Substitutions in a nanobody directed at a RelE/RelB antitoxin

The target is the antitoxin of a RelE/RelB toxin-antitoxin system from Thermoactinomycetaceae.

Target sequence: MLMQPALSTDVRKNWSEFFDMVVRGKPQAVQRNRDLAMFIALPHMREILKRYRFTLEIIQEDDGSFTGELQEVDLMWNTDSIDQLKKILAQDLMEYARNYMEEFNLHFHSPNRRDHFPYVLHVLIHDNLVDIVKLIDGDLERT

Starting nanobody, numbered sequentially along the chain: QVQLQESGGGLVQAGGSLRLSCAASGNDSSINSMGWYRQAPGKEREFVAAITYSGYTSYADSVKGRFTISRDNAKNTVYLQMNSLKPEDTAVYYCASGGLKYWGQGTQVTVSS

Backbone model:
């Protein structure tokens, strides 16, 4: 590994200094035996994740209803009320993201769901539904 | 990568019932949302019902109260229970994945008067 890891025993012994180096300095690798892990400050993680956004595609159905979809995570909803479309998709996305992490080994080791991980993580580092709606790109007026 | 197969279509008398199934298969057949669509001869494909990851459902006005969508995540299968069938429900029924990327081959439903 090109990045030189800190030993886990040294990190434990000097936790406050190590944490400060991560937060105010740069990402750090930690090694315990043959296992490696990384510590990354949240602002740096946001920089990594900023491109993982959702694209809302809207199809008007023959009965006058609207179908919206987020292809990045294979989610869709149909509604008569276009104003609710983005909110309902964001609510479904938050529940999916939470369950992804609760059952991480199931989802991440599923080939069709592995690529969802950076999107899921990007959702989970936000605080509320309003923030998640902002991750969904698309103009309801264009349809 | 995901393959969808519909089953359960057939010929039925008006007022009767049918249950359609849509089974997902392939290398990792997990899917988050599923929808049912139908197409009658000479008409455009129309939305019938959808079910989200969370299990929230929606229905076209023409089938509300008569059709019920459900899912079995252990089997990667979505069902459409069709009750009180009418001749205007005659169509080829398709299931589609969320994002409308993958479609089944369709199953014929014919409702005689």
């Amino acid at each position: 590994m090109l990045m030189q890891p800190a030993l886990s025993t040294d990190v434990r012994k000097n936790w406050s200094e190590f944490f400060d180096m991560v937060v105010r300095g740069k990402p750090q690798a930690v090694q315990r035996n043959r296992d490696l892990a990384m510590f990354i400050a949240l602002p740096h993680m946001r920089e990594i994740l900023k491109r993982y956004r959702f694209t809302l595609e809207i199809i008007q159905e023959d009965d006058g209803s609207f179908t919206g979809e987020l292809q990045e995570v294979d989610l869709m909803w149909n509604t008569d009320s276009i104003d609710q479309l983005k909110k309902i998709l964001a609510q479904d996305l938050m529940e999916y993201a939470r369950n992804y992490m609760e059952e991480f080994n199931l989802h991440f080791h599923s080939p069709n769901r592995r690529d969802h991980f950076p999107y899921v993580l990007h959702v989970l580092i936000h605080d509320n539904l309003v923030d998640i709606v902002k991750l969904i790109d698309g103009d309801l007026e264009r349809t | 990568q995901v393959q969808l197969q519909e089953s359960g279509g057939g010929l039925v008398q008006a007022g009767g019932s049918l249950r359609l199934s849509c089974a997902a298969s392939g290398n990792d057949s997990s899917i988050n949302s599923m929808g049912w669509y139908r197409q009658a001869p000479g008409k455009e494909r129309e939305f019938v019902a959808a079910i989200t990851y969370s299990g929230y459902t929606s229905y076209a006005d023409s089938v509300k109260g008569r059709f019920t969508i459900s899912r079995d995540n252990a089997k990667n299968t979505v069902y459409l229970q069709m009750n009180s069938l009418k001749p205007e429900d005659t169509a080829v029924y398709y299931c589609a994945s969320g994002g409308l990327k993958y479609w089944g081959q369709g199953t014929q439903v014919t409702v005689s008067s």

All structures and binding effects described here are computed, not measured.

The first variant, Ser29Lys/Ser30Ala/Ser33Arg, alters the binder's CDR1, where Ser29 has no steady partner, Ser30 rests against target Arg113, and Ser33 lies on target Leu75 and Met76, hydrogen bonding to the latter's backbone. Predicted binding is greatly reduced. No reliable pose emerges; arginine may be too large for position 33, although its effect is not isolated.

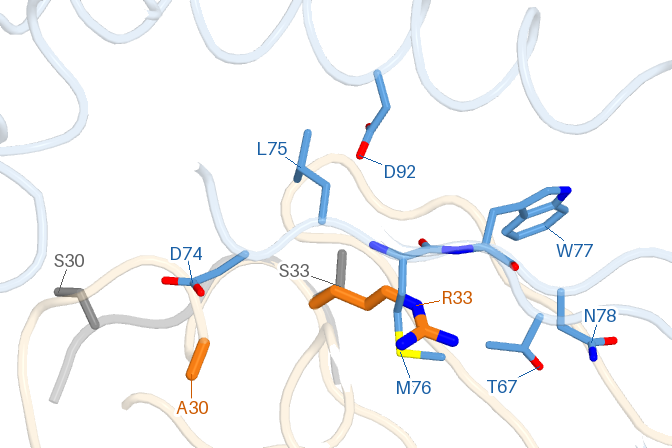
Ser33Arg/Ser30Ala overlaid on the starting pose near target Leu75 and Met76, with old side chains gray, new ones orange and target residues blue. The close-ups each come from a single predicted structure, whose polar contacts are dashed; the text counts only contacts that most of the models share.

In CDR2, Tyr53Ser/Ser54Thr/Tyr56Leu replaces a tyrosine lying against target Glu95, Tyr96 and Asn99, a serine hydrogen bonded to target Asp92 and Glu95, and a tyrosine on target Trp77. The calculation disfavors the combination. Its placement is uncertain, plausibly because serine cannot cover the helix as Tyr53 does.

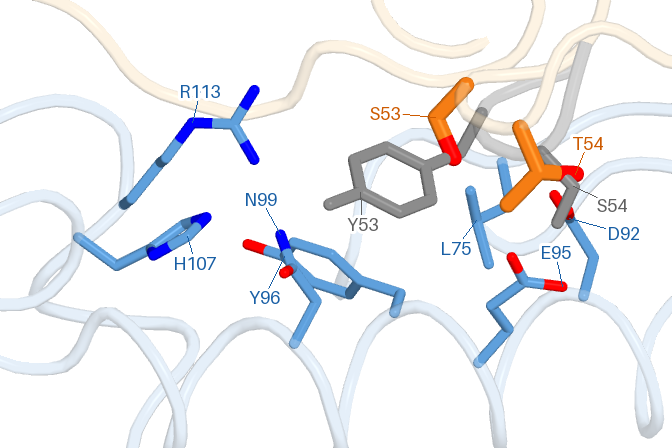
Tyr53Ser/Ser54Thr overlaid on the starting pose beside target Asp92, Glu95 and Tyr96.

Asn32Ser shortens a CDR1 residue that hydrogen bonds to target Arg113 and the Val73 backbone while touching Asp74, Leu75 and Tyr96. Predicted binding is sharply reduced, and the pose becomes unreliable. Serine is probably too short to bridge these partners.

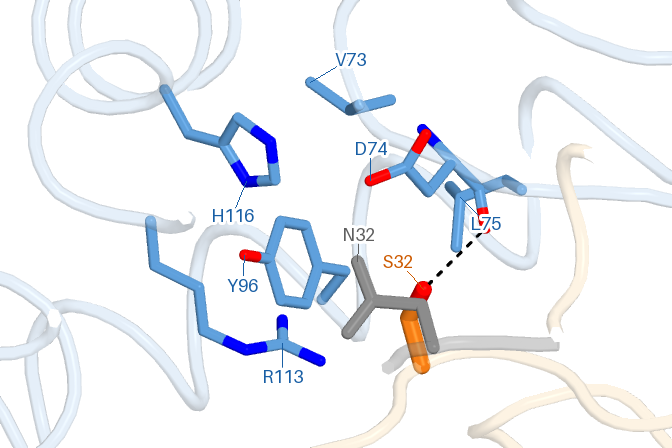
Asn32Ser near target Val73, Asp74 and Arg113.

Ser33Thr/Thr52Ser/Ser58Asn changes the binder's contacts along a target strand: Ser33 meets Met76, Thr52 meets Trp77, and Ser58 touches Trp77 and bonds to the Asn78 backbone. This variant is strongly disfavored. No dependable complex is modelled, and the larger residues at 33 or 58 may crowd the strand.

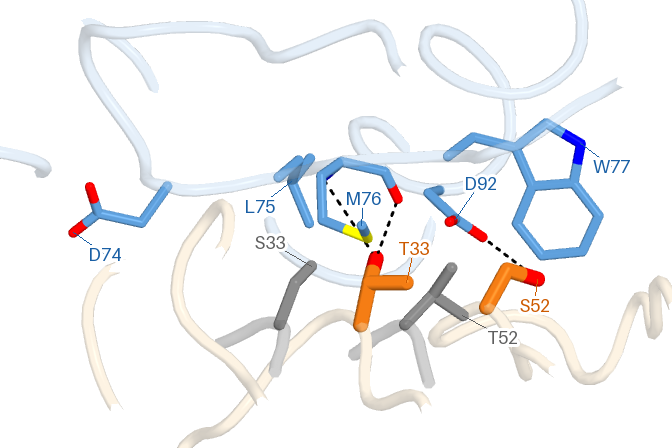
Ser33Thr/Thr52Ser beside target Met76 and Trp77.

Ser29Ile/Ser30Arg/Gly98Ser involves the unpartnered Ser29, the Ser30 contact with target Arg113, and a CDR3 glycine that grazes target Asp74 and Met76. Predicted binding is reduced. The geometry is unresolved, but repulsion between Arg30 and target Arg113 could contribute.

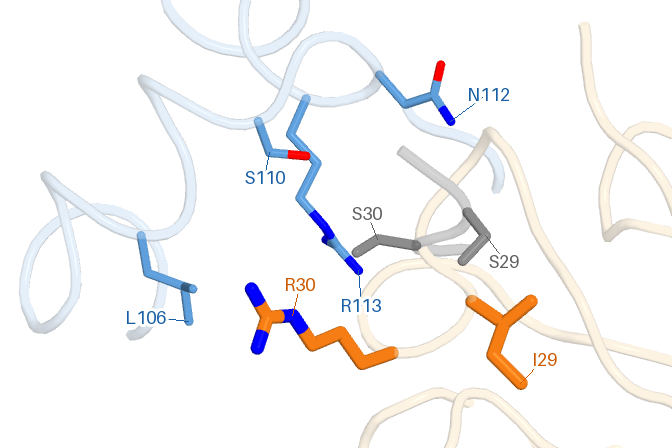
Ser30Arg/Ser29Ile overlaid on the starting pose near target Asn112 and Arg113.

Asn32Ile returns to the asparagine linking target Val73 and Arg113. The calculation disfavors it and finds no convincing pose. Isoleucine has similar bulk but no polar group, so together with the serine result this suggests that both reach and hydrogen bonding matter.

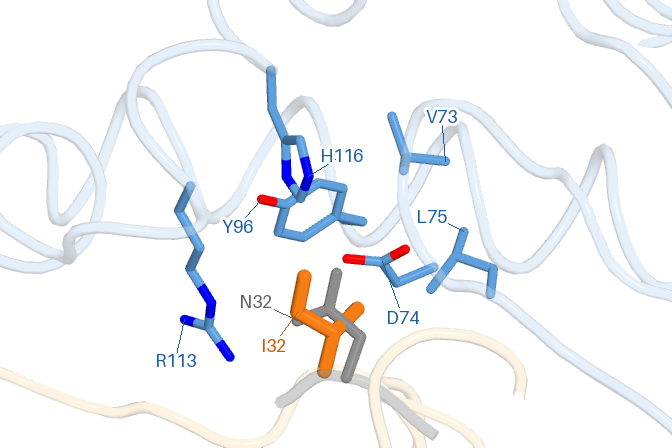
Asn32Ile near target Val73, Leu75 and Arg113.

Ser29Ala removes a binder hydroxyl with no lasting target contact. Predicted binding is essentially unchanged. Alanine also finds no partner, consistent with a peripheral position, and the serine is kept.

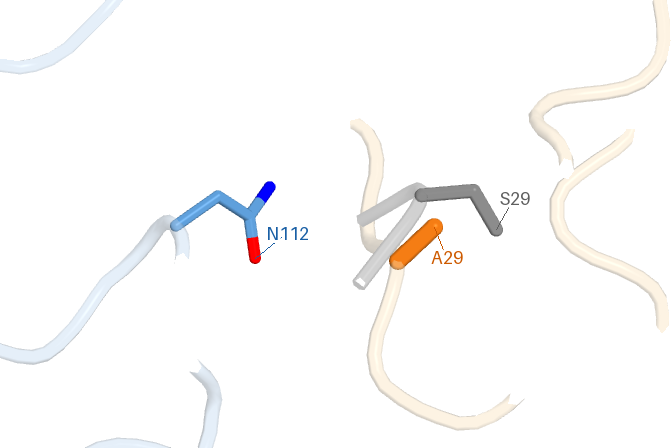
Ser29Ala near target Asn112.

With Ser30Asn, the binder residue resting on target Arg113 grows slightly. The calculation shows no clear preference. Asparagine makes the same contact, apparently adding nothing, and the starting design remains the current lead.

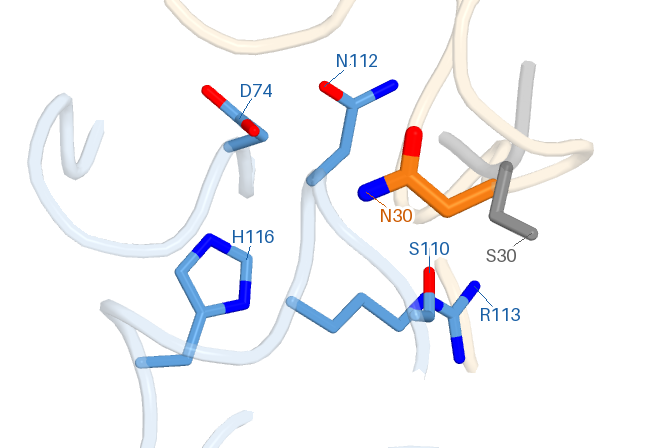
Ser30Asn beside target Asn112 and Arg113.

Tyr56Leu, now alone, replaces the CDR2 ring that lies on target Trp77. Predicted binding is improved, and this variant becomes the current lead. Leucine retains Trp77 and also reaches target Ile88, suggesting that a branched aliphatic group fits this hydrophobic patch better. Nearby, binder Ser58 gains a hydrogen bond to the side chain of target Asn78.

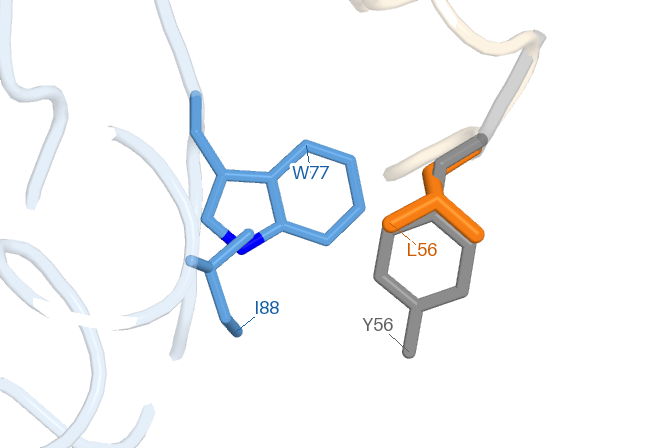
Tyr56Leu beside target Trp77 and Ile88.

Thr52Ser removes a methyl group from the current lead's CDR2, where it contacts target Trp77. The calculation strongly favors the substitution, which is carried forward. Serine keeps that contact, and binder Ala50 now settles against target Met76 and Trp77, although Ser33 loses some packing. The smaller residue may let the strand approach more closely, a benefit its companions presumably masked earlier.

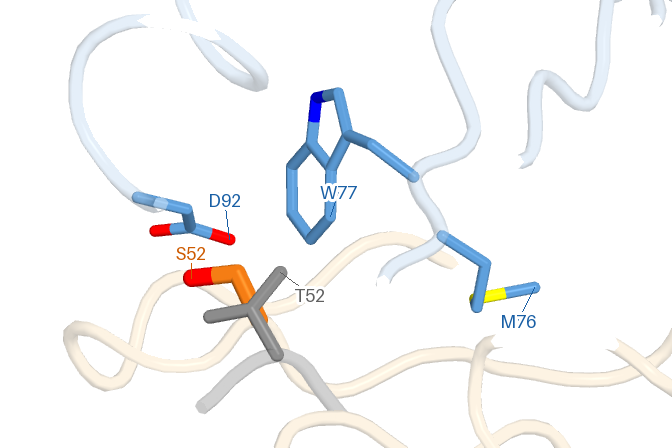
Thr52Ser near target Met76, Trp77 and Asp92.

Ser30Lys/Ser52Thr/Ser58Gly alters binder serines that respectively make a backbone hydrogen bond to target Arg113, touch Trp77, and hydrogen bond to Asn78. Predicted binding is greatly reduced, with no trustworthy pose. Restoring the methyl, deleting a hydroxyl and placing lysine near arginine could each be costly.

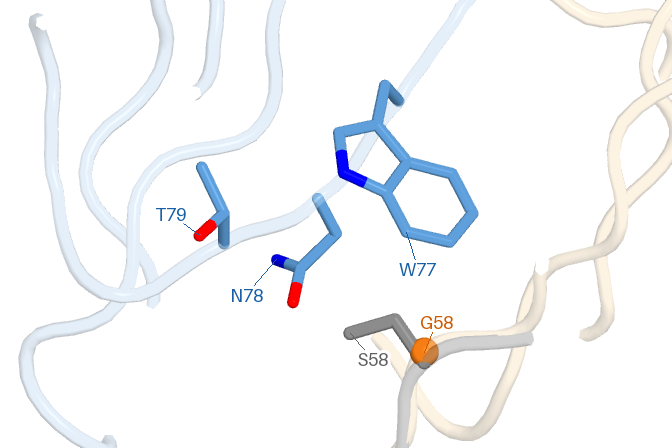
Ser58Gly overlaid on the current lead's pose beside target Trp77 and Asn78.

Gly98Arg adds a long, charged side chain where CDR3 only brushes target Asp74, Leu75 and Met76. It is disfavored by the calculation. Arginine forms a salt bridge with Asp74, but binder Ala50 loses target Trp77 and Leu56 loses Ile88. The new ion pair appears to come at the expense of hydrophobic packing.

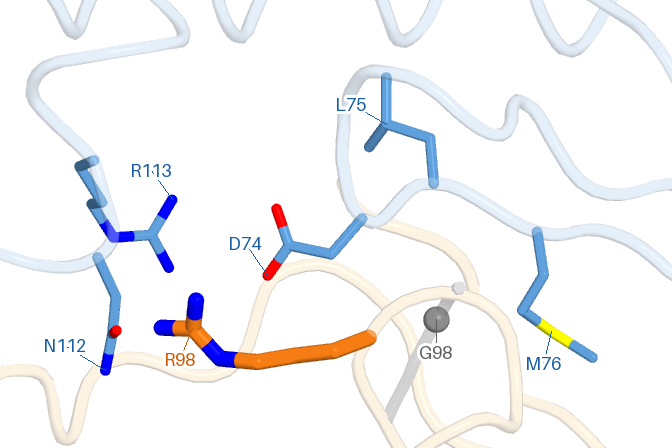
Gly98Arg near target Asp74, Leu75 and Met76.

Ile51Tyr/Gly98Arg/Leu100Tyr combines that arginine with changes to binder Ile51, scarcely in contact with target Trp77, and Leu100, which rests on target Glu69 and bonds to it through the backbone. Predicted binding is greatly improved, and all three substitutions enter the current lead. Tyr100 extends across target Ile59, Glu61 and Glu69, hydrogen bonding to Glu61. Arg98 now lies against Glu69 and Gln71 and bonds to the Gln71 backbone, while Tyr51 remains marginal. The new CDR3 residues seem suited to these acidic strands, but this comparison cannot apportion the gain.

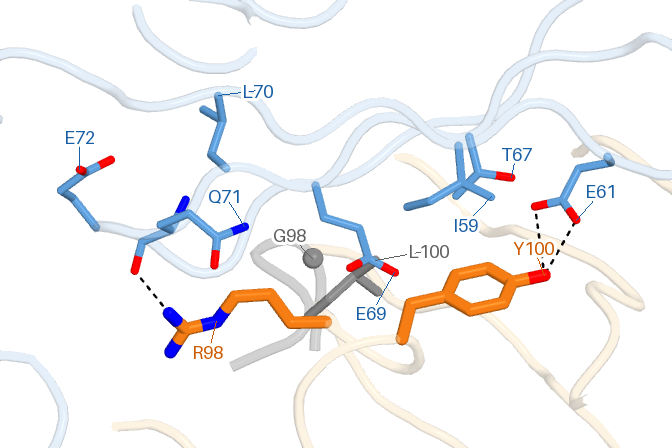
Leu100Tyr/Gly98Arg near target Ile59, Glu61, Glu69 and Gln71, with the previous binder overlaid on the new pose.

Ser97Tyr enlarges a CDR3 residue touching target Asp74. Predicted binding is about the same, so Ser97 stays. The ring keeps that contact, and small gains elsewhere may be offset by lost hydrogen bonds from binder Asn32 and Tyr53.

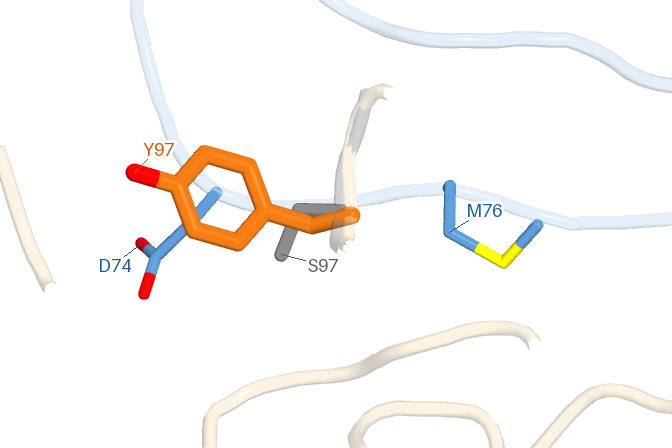
Ser97Tyr near target Asp74 and Met76.

Met34Phe/Ala50His/Arg98Met spans all three binder loops: Met34 just grazes target Met76, Ala50 sits against Met76 and Trp77, and Arg98 engages Glu69 and Gln71. The calculation strongly disfavors this variant. Phe34 has no steady partner, His50 adds a bond to the Met76 backbone, and Met98 touches Asp74 instead. Losing arginine's polar contacts is one possible cause among the three changes.

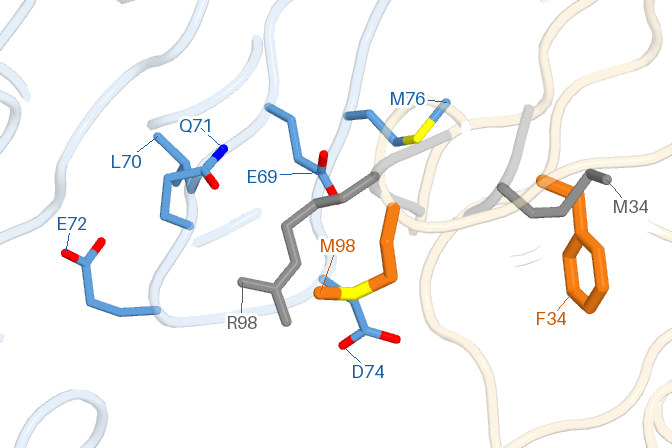
Arg98Met/Met34Phe near target Glu69, Gln71, Asp74 and Met76.

Tyr51Ile reverts the CDR2 residue that lies at the very edge of target Trp77. Predicted binding is sharply reduced. Isoleucine has no steady target contact, and binder Asn32 and Ser33 lose their hydrogen bonds to target Asp74. Tyr51 therefore matters in this background, though its direct contacts do not explain why; it may support the neighboring loops.

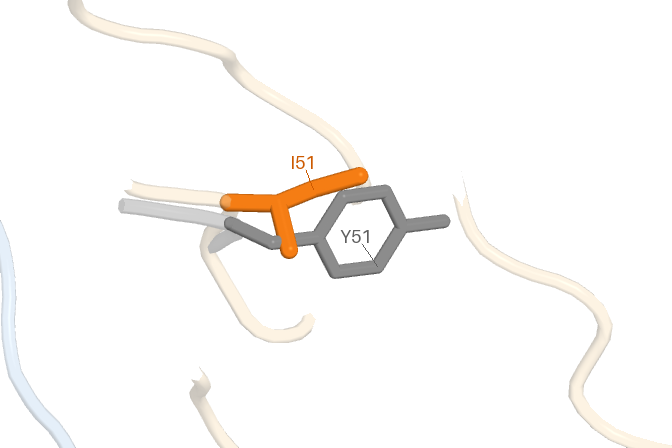
Tyr51Ile, with no target residue close enough to be drawn.

Leu56Phe puts a ring in place of the binder leucine that contacts target Trp77 and Ile88. It is heavily disfavored. Like the original tyrosine, phenylalanine touches Trp77 but misses Ile88, suggesting that shape matters here more than hydrophobicity alone.

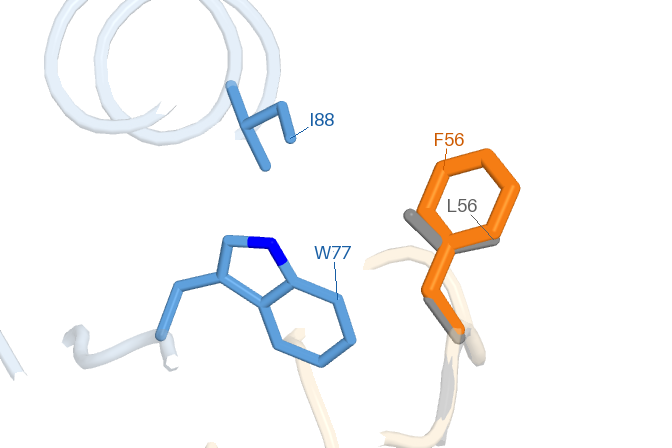
Leu56Phe beside target Trp77 and Ile88.

Tyr53Met replaces the binder ring that lies against target Leu75, Asp92, Glu95 and Tyr96 and hydrogen bonds to Asn99. Predicted binding is greatly reduced, and no pose can be assigned with confidence. Flexible methionine probably cannot supply the flat surface or the hydroxyl, in keeping with the earlier variant containing Ser53.

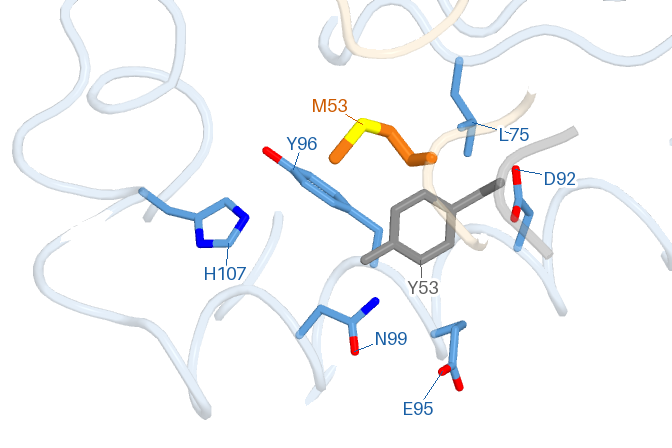
Tyr53Met near target Glu95, Tyr96 and Asn99.

The best design overall carries Ile51Tyr/Thr52Ser/Tyr56Leu/Gly98Arg/Leu100Tyr. Its interface is modelled with confidence, and its predicted binding is greatly improved over the start.

Final sequence: QVQLQESGGGLVQAGGSLRLSCAASGNDSSINSMGWYRQAPGKEREFVAAYSYSGLTSYADSVKGRFTISRDNAKNTVYLQMNSLKPEDTAVYYCASRGYKYWGQGTQVTVSS

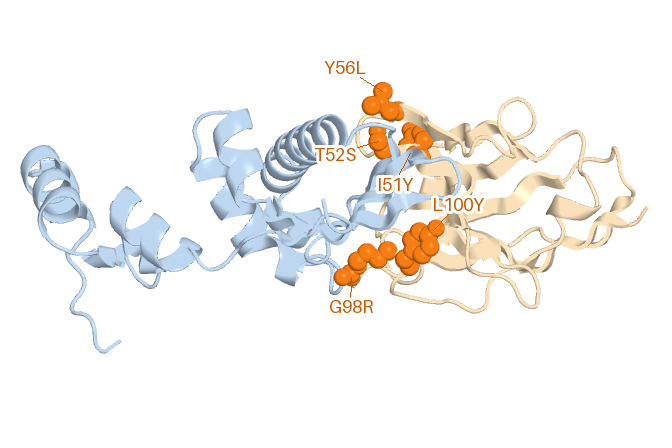
The final complex, with the target pale blue, the binder pale orange and the substituted side chains as orange spheres.

Against this target, the predictions favor a close fit around Met76 and Trp77, with serine at binder position 52 and leucine at 56 reaching target Ile88. Small residues at 33, 50 and 58 also appear preferable, though these were changed only in combinations. The target helix bearing Asp92 to Asn99 is best met by binder Tyr53, and the site around target Asp74 and Arg113 by the amide of Asn32. On the acidic strands carrying target Glu61 and Glu69, the calculation favors Tyr100 and Arg98 when accompanied by Tyr51, which is needed despite its slight contact. Binder positions 29, 30 and 97 tolerate the single substitutions tried, without benefit. The predictions argue against aromatic rings at 56, threonine at 52, shortening or removing the polar group at 32, losing the tyrosine at 51 or 53, and adding a salt bridge that costs packing around target Trp77.